# Mutating a minibinder against a Flavobacterium sensor histidine kinase

The target, a Flavobacterium sensor histidine kinase (possibly a single domain): MSHELVPPLLVKFGLQFALRDLCENNTNSIIQFEFYSTLEKNQRYNAEFETKIFFIVSELLNNVMKHSKASKSKLLLEEIDGKLHITIEDNGIGFNLKNISISNGFGITQIRARIKNMKGDLKIKSKIGQGTIIYIKIDDCK

The starting 87-residue minibinder: QLPEDFELDHAEFMHAMARFAQEEPDDEDTTDLLMAMMQLLNAPPGKISRRQIMAQLEAFRLSKGGESETVNRKVARMAEIFAEVAQ

Co-folded model of the target and the binder:
Amino acid sequence: MSHELVPPLLVKFGLQFALRDLCENNTNSIIQFEFYSTLEKNQRYNAEFETKIFFIVSELLNNVMKHSKASKSKLLLEEIDGKLHITIEDNGIGFNLKNISISNGFGITQIRARIKNMKGDLKIKSKIGQGTIIYIKIDDCK
Amino acid sequence: QLPEDFELDHAEFMHAMARFAQEEPDDEDTTDLLMAMMQLLNAPPGKISRRQIMAQLEAFRLSKGGESETVNRKVARMAEIFAEVAQ
């Protein structure tokens, strides 16, 4: 169906499996996506939460593919003190935060709003020539 | 491990970076430090040693002139976090 349908693998196997699969499927001869998780192997959240996180991360990885010119990107999931932490980094060209709105700002603004609705926070660190790191913390994980 | 002899895999390293980023103000020096440390993730998968971490931190500190109290505090704090994560 459309891009907004919940992936069958997410429903059946959960967030960790779906994100690992996403990283593997986006990896090609130009860029490698690596997936790491410190969550318990069978850790699950409710379906709505897992769906929201999956699509947020999917959009962020798509931004890496389209804009970063990176050869590597790494995704880390961890749960610390009952909160979900998501780290995405790439070794691409980076950007000046003052110019973030030129190509990524619109999408980042929407993603930040979605994360805020989950009682979370998003931080972006980037410098031209040095890549990008995105840190997400979700307080209301279920 | 003893403070002088530890190694982190990439996940542990990213964890320490994320922890530092969450603790620190969203300012240019924090961004610059995190970007400098990311260089250690460009190597093939494997362990990142204390020696590599401390060398990169010192190089960053010197790139900022070496006398900034604010930068020196951030460098010291990040070194502490790496040591804590390694335990």

The site lay across the target's β-strands, where Tyr36, Leu76, Ile133 and Tyr135 sat among lysines and glutamates. The binder met it with helices 1 and 2 and the loop between them. All structures and binding changes here were predicted, not measured. Each trial mutated the baseline, meaning the best design up to that point.

## Trial 1: glutamine 22 to aspartate

Binder Gln22, in helix 1, made a backbone hydrogen bond with target Lys123. In this binder, aspartate was predicted to boost binding, and it entered the baseline. Asp22 formed a salt bridge with target Lys137, the likely source of the gain, and binder Met38 picked up target Gly131.

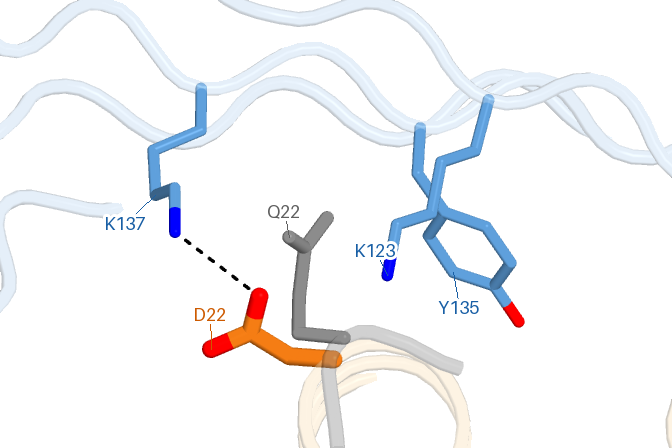
Glutamine 22 (gray) to aspartate (orange), with target Lys123, Tyr135 and Lys137 in blue. The close-ups each come from a single predicted structure, whose polar contacts are dashed; some don't hold up in repeat predictions, and the text doesn't count them.

## Trial 2: leucine 34 to methionine

Binder Leu34, in helix 2, rested against target Lys125. Methionine was neutral for predicted binding, so leucine stayed. Met34 kept that contact and reached target Tyr135, suggesting that a flexible hydrophobic chain of similar size could do the same job.

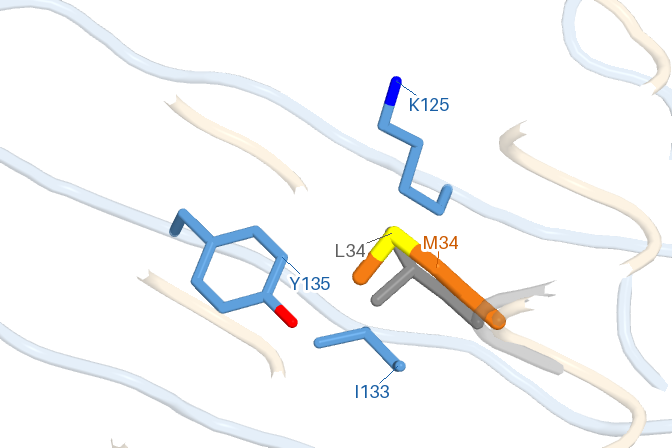
Leucine 34 to methionine, with target Lys125, Ile133 and Tyr135.

## Trial 3: alanine 18 to glutamate

Binder Ala18, in helix 1, lay against target Tyr135. Once glutamate was in, the binder was expected to grip far more loosely than the baseline. No reliable binding pose emerged, perhaps because the larger side chain lacked room beside the ring.

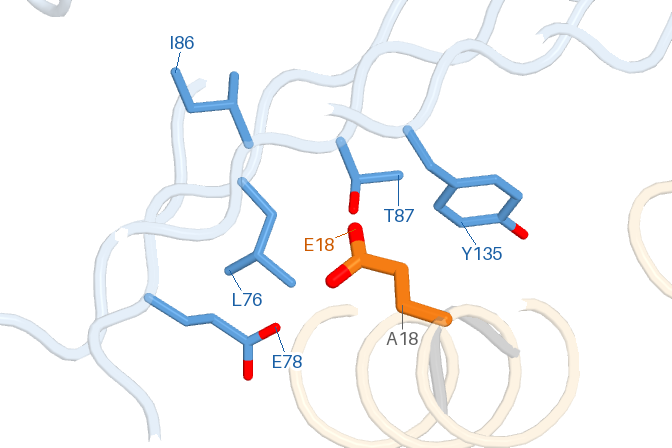
Alanine 18 to glutamate, overlaid on the baseline pose, with target Leu76, Glu78 and Tyr135.

## Trial 4: methionine 14 to glutamine

Binder Met14, in helix 1, touched target Lys74, Leu76 and Thr87. All told, the glutamine variant was predicted to bind far more weakly. Its placement was uncertain, but a polar amide probably made a poor substitute for methionine's hydrophobic packing.

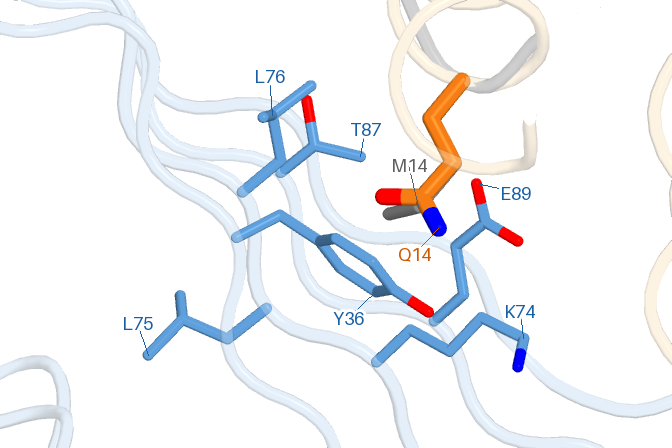
Methionine 14 to glutamine, overlaid on the baseline pose, with target Lys74, Leu76 and Thr87.

## Trial 5: proline 45 to arginine

Pro45, in a binder loop, only grazed target Glu34 and Tyr36. Arginine here reduced predicted binding and left the pose unsettled. Such light contacts did not explain the loss, though proline's rigidity may have helped shape the loop.

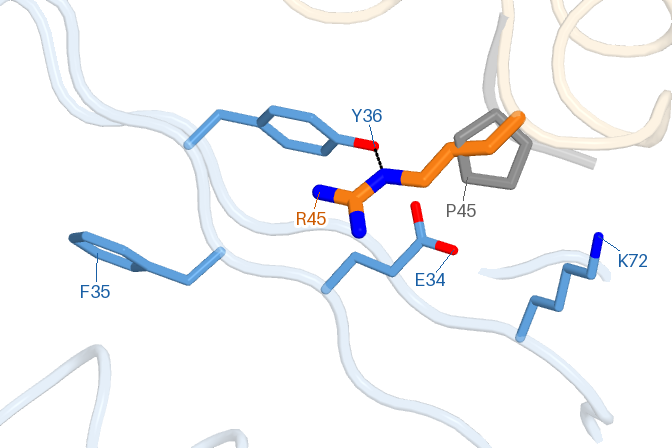
Proline 45 to arginine, with target Glu34, Tyr36 and Lys72.

## Trial 6: leucine 34 to alanine

This mutation shortened binder Leu34, the neighbor of target Lys125. It was highly unfavorable for modelled binding. No dependable complex resulted, and a methyl group was presumably too small to cover the lysine's hydrocarbon stem.

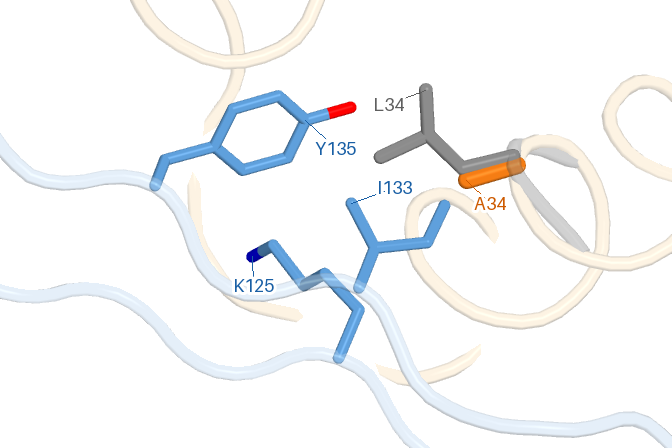
Leucine 34 to alanine, overlaid on the baseline pose, with target Lys125, Ile133 and Tyr135.

## Trial 7: aspartate 26 to tyrosine

Binder Asp26, in the loop after helix 1, formed a salt bridge with target Lys125. With tyrosine there, the predicted grip was much looser than the baseline's. The binder could not be placed reliably, plausibly because a neutral ring could not replace the charge pairing.

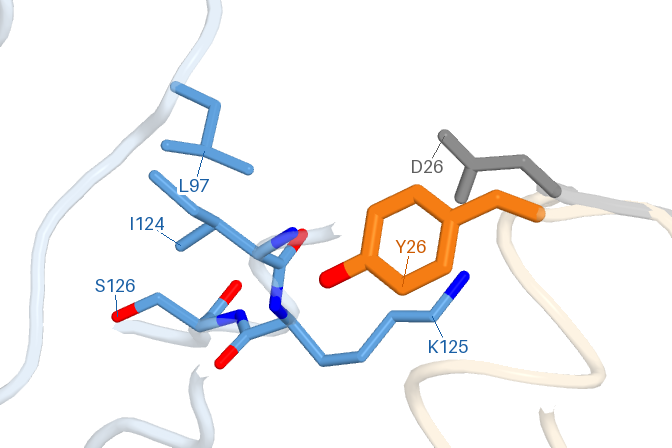
Aspartate 26 to tyrosine, overlaid on the baseline pose, with target Ile124, Lys125 and Ser126.

## Trial 8: methionine 35 to isoleucine

Binder Met35, in helix 2, nestled among target Lys125, Ser126, Gln130 and Ile133. Overall, the isoleucine variant was computed to bind much more weakly. Its pose was unresolved, but the shorter, branched chain probably lacked methionine's reach.

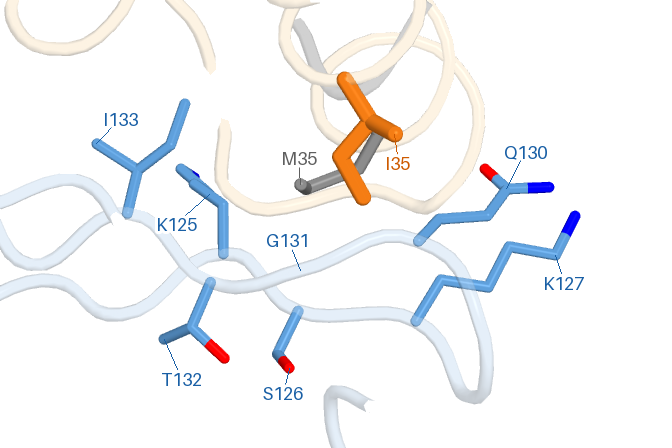
Methionine 35 to isoleucine, with target Lys125, Ser126, Gln130 and Ile133.

## Trial 9: leucine 34 to tyrosine

Here an aromatic residue replaced binder Leu34 beside target Lys125. In this binder, tyrosine reduced predicted binding. There was no trustworthy pose to inspect, though the rigid ring may have fitted leucine's space poorly.

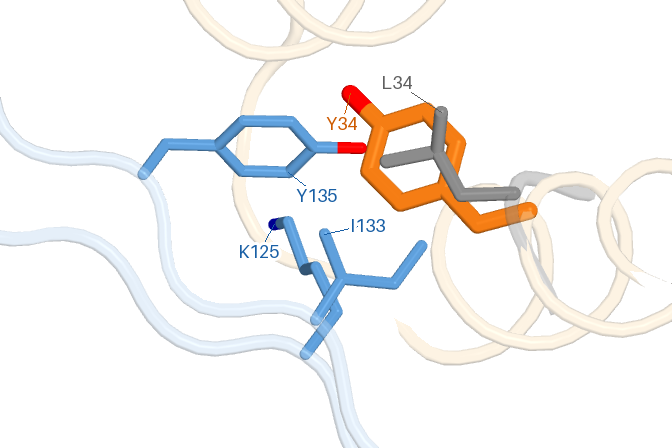
Leucine 34 to tyrosine, with target Lys125, Ile133 and Tyr135.

## Trial 10: asparagine 42 to methionine

Binder Asn42, in helix 2, made a backbone hydrogen bond with target Lys72. Methionine was highly favorable for predicted binding and joined Asp22 in the baseline. Met42 kept the bond and packed against target Lys72, Lys74, Glu89, Asp90 and Asn91. Its longer nonpolar chain probably covered the carbon portions of these polar residues.

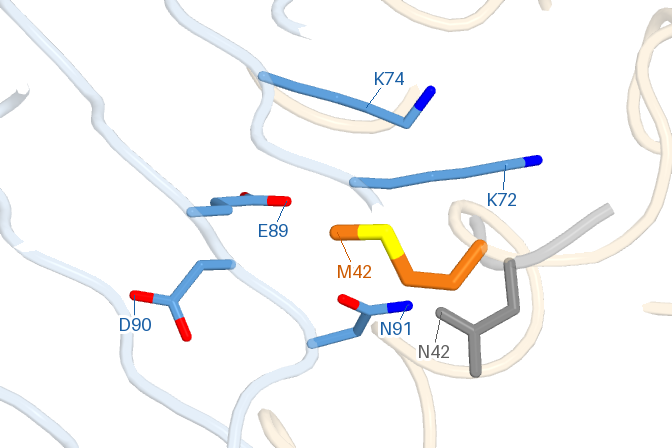
Asparagine 42 to methionine, with target Lys72, Lys74, Glu89, Asp90 and Asn91.

## Trial 11: alanine 21 to glycine

Binder Ala21, in helix 1, touched target Tyr135. Once it became glycine, the binder was expected to hold far more loosely than the baseline. Gly21 only brushed target Lys123, and binder Asp22 lost its salt bridge, although binder Met17 gained a backbone hydrogen bond with target Tyr135. Removing the methyl likely cost both packing and helix stability.

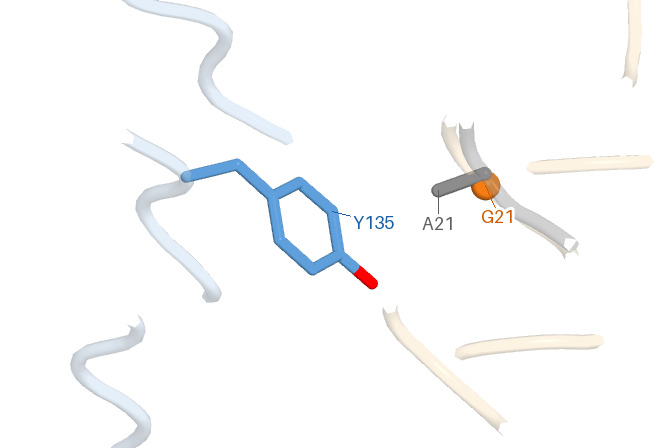
Alanine 21 to glycine, with target Tyr135.

## Trial 12: methionine 35 to glutamate

Binder Met35 now contacted target Lys125, Gln130, Gly131, Thr132 and Ile133. All told, the glutamate variant was predicted to bind far more weakly, with no well-defined pose. Despite the nearby lysine, this patch apparently preferred nonpolar packing to a charge.

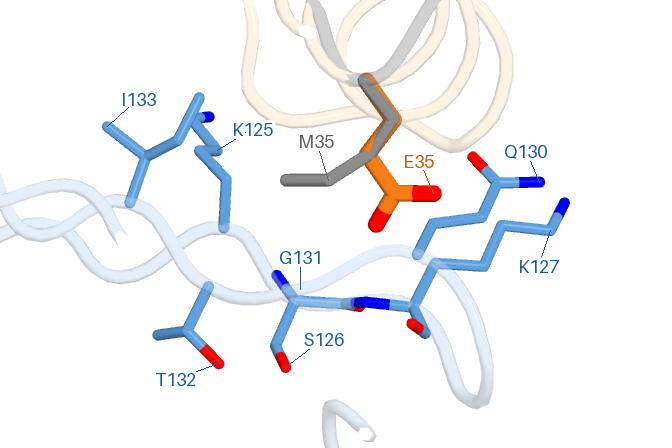
Methionine 35 to glutamate, overlaid on the baseline pose, with target Lys125, Gln130 and Ile133.

## Trial 13: leucine 34 to isoleucine

Binder Leu34, still against target Lys125, was exchanged for its isomer. This sharply reduced predicted binding. Ile34 touched target Lys125 and Tyr135, and binder Ala21 and Thr31 gained contacts, but binder Leu41, Met42 and Ala43 lost backbone hydrogen bonds with target Lys74 or Lys72. Branching nearer the backbone may have shifted helix 2.

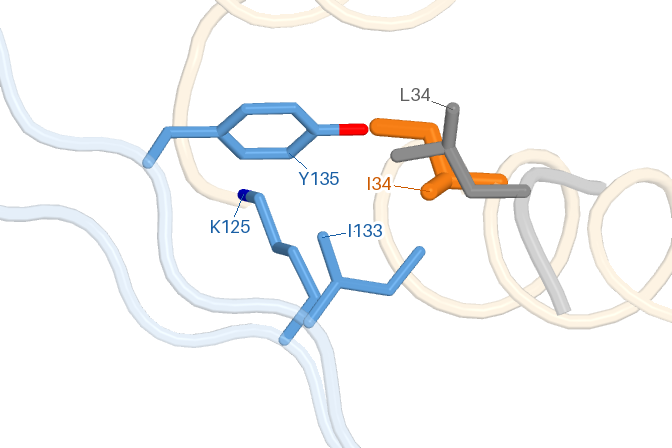
Leucine 34 to isoleucine, with target Lys125, Ile133 and Tyr135.

## Trial 14: aspartate 26 to alanine

Binder Asp26, paired with target Lys125, became alanine. The mutation was strongly unfavorable for computed binding and left the pose in doubt. Since small and large neutral replacements both fared badly, the missing charge was the likely cause.

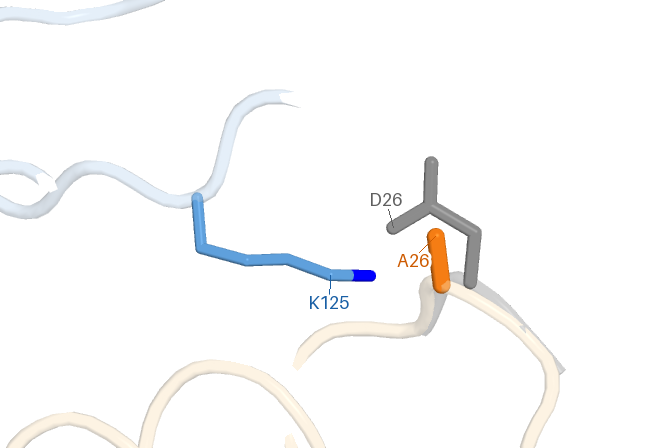
Aspartate 26 to alanine, overlaid on the baseline pose, with target Lys125.

## Trial 15: alanine 18 to methionine

Binder Ala18, against target Tyr135, received a longer nonpolar chain. With methionine in place, the modelled grip was far looser than the baseline's, and no convincing pose appeared. Alongside the glutamate result, this suggested a size limit regardless of polarity.

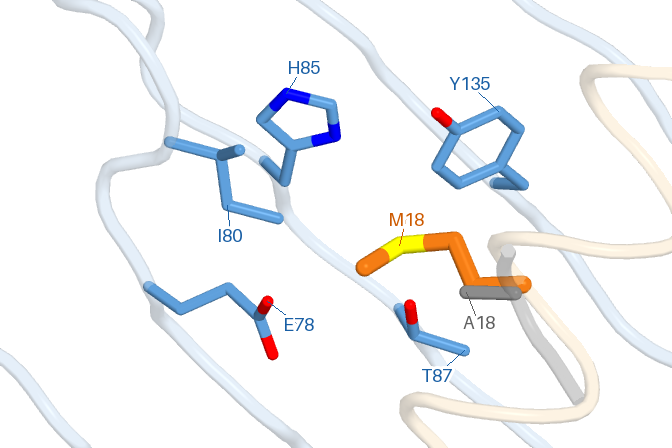
Alanine 18 to methionine, with target Glu78, His85, Thr87 and Tyr135.

## Trial 16: aspartate 22 to tryptophan

Binder Asp22 held a salt bridge with target Lys137. Overall, the tryptophan variant was predicted to bind far more strongly, and it became the baseline. Trp22 spread over target Asp121, Leu122, Lys123, Tyr135, Ile136 and Lys137, and this broad packing probably outweighed the lost ion pair.

Binder Ala21 and Glu24 also gained backbone hydrogen bonds with target Lys123, and binder Thr31 met target Lys125. Binder Met42 gave up its hydrogen bond with target Lys72 and its contact with target Glu89.

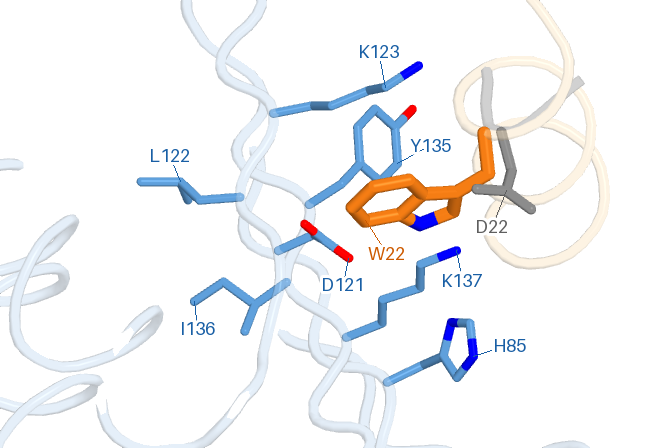
Aspartate 22 to tryptophan, with target Asp121, Lys123, Tyr135 and Lys137.

## Trial 17: methionine 14 to lysine

Binder Met14 now lay against target Lys74, Leu76, Thr87 and Glu89. In this binder, lysine greatly reduced predicted binding. Yet Lys14 kept most of that packing, formed a salt bridge with target Glu89 and hydrogen-bonded to the backbone of target Lys74 and Thr87. These contacts did not explain the loss, but stripping water from a polar group may have been costly, as with glutamine.

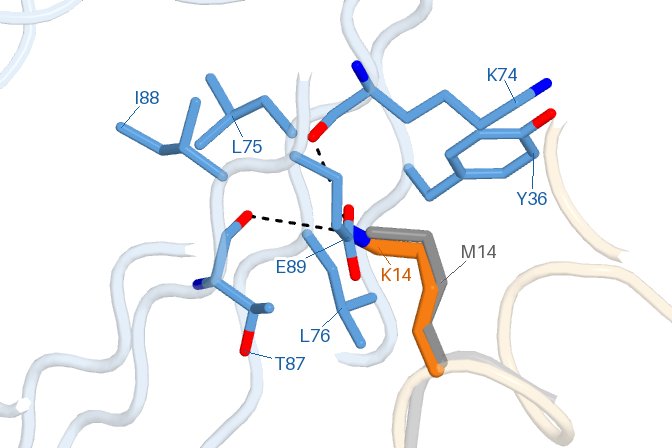
Methionine 14 to lysine, with target Lys74, Leu76, Thr87 and Glu89.

## Trial 18: methionine 17 to phenylalanine

Binder Met17, in helix 1, lightly brushed target Glu89, Ile133 and Tyr135. Phenylalanine was unfavorable for predicted binding. The ring did settle against target Ile133, so the contacts offered no clear reason.

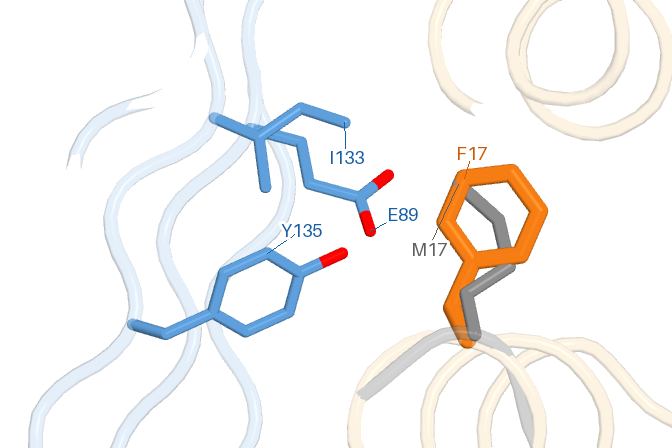
Methionine 17 to phenylalanine, with target Glu89, Ile133 and Tyr135.

## Trial 19: leucine 41 to alanine

Binder Leu41, in helix 2, met target Lys74 through packing and a backbone hydrogen bond. All told, the alanine variant was predicted to bind about as well as the baseline, so leucine stayed. Ala41 kept only the bond, while binder Met42 regained its hydrogen bond with target Lys72 and its contact with target Glu89, perhaps compensating.

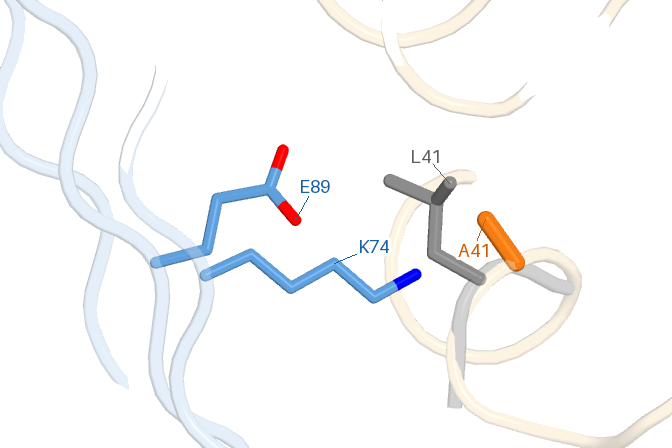
Leucine 41 to alanine, with target Lys74 and Glu89.

## The final design: glutamine 22 to tryptophan and asparagine 42 to methionine

The best design came from trial 16: QLPEDFELDHAEFMHAMARFAWEEPDDEDTTDLLMAMMQLLMAPPGKISRRQIMAQLEAFRLSKGGESETVNRKVARMAEIFAEVAQ

It was predicted to bind far better than the start, with a confidently modelled interface.

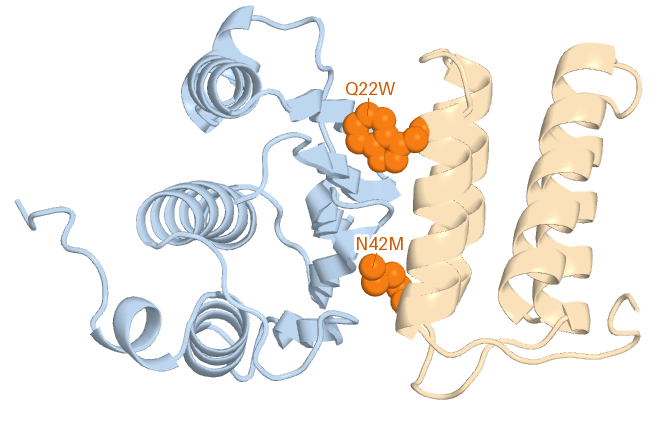
The final complex, with the target pale blue, the binder pale orange, and binder Trp22 and Met42 as orange spheres.

## What this target wanted from a binder

The predictions favored broad hydrophobic packing across this lysine-rich sheet, with binder Trp22 over target Lys123, Tyr135 and Lys137, and binder Met42 against target Lys72 and Lys74. They also favored keeping the binder's flexible methionines at 14 and 35, its alanines at 18 and 21 against target Tyr135, and its negative charge at 26 for target Lys125. Binder position 34 accepted leucine or methionine, and 41 tolerated alanine.

The binder changes they disfavored were polar side chains at 14, larger ones at 18, glycine at 21, neutral residues at 26, β-branching at 34 or 35, alanine or tyrosine at 34, and glutamate at 35. Phenylalanine at 17 and arginine at 45 also lowered predicted binding, so even lightly contacting positions were not freely changeable.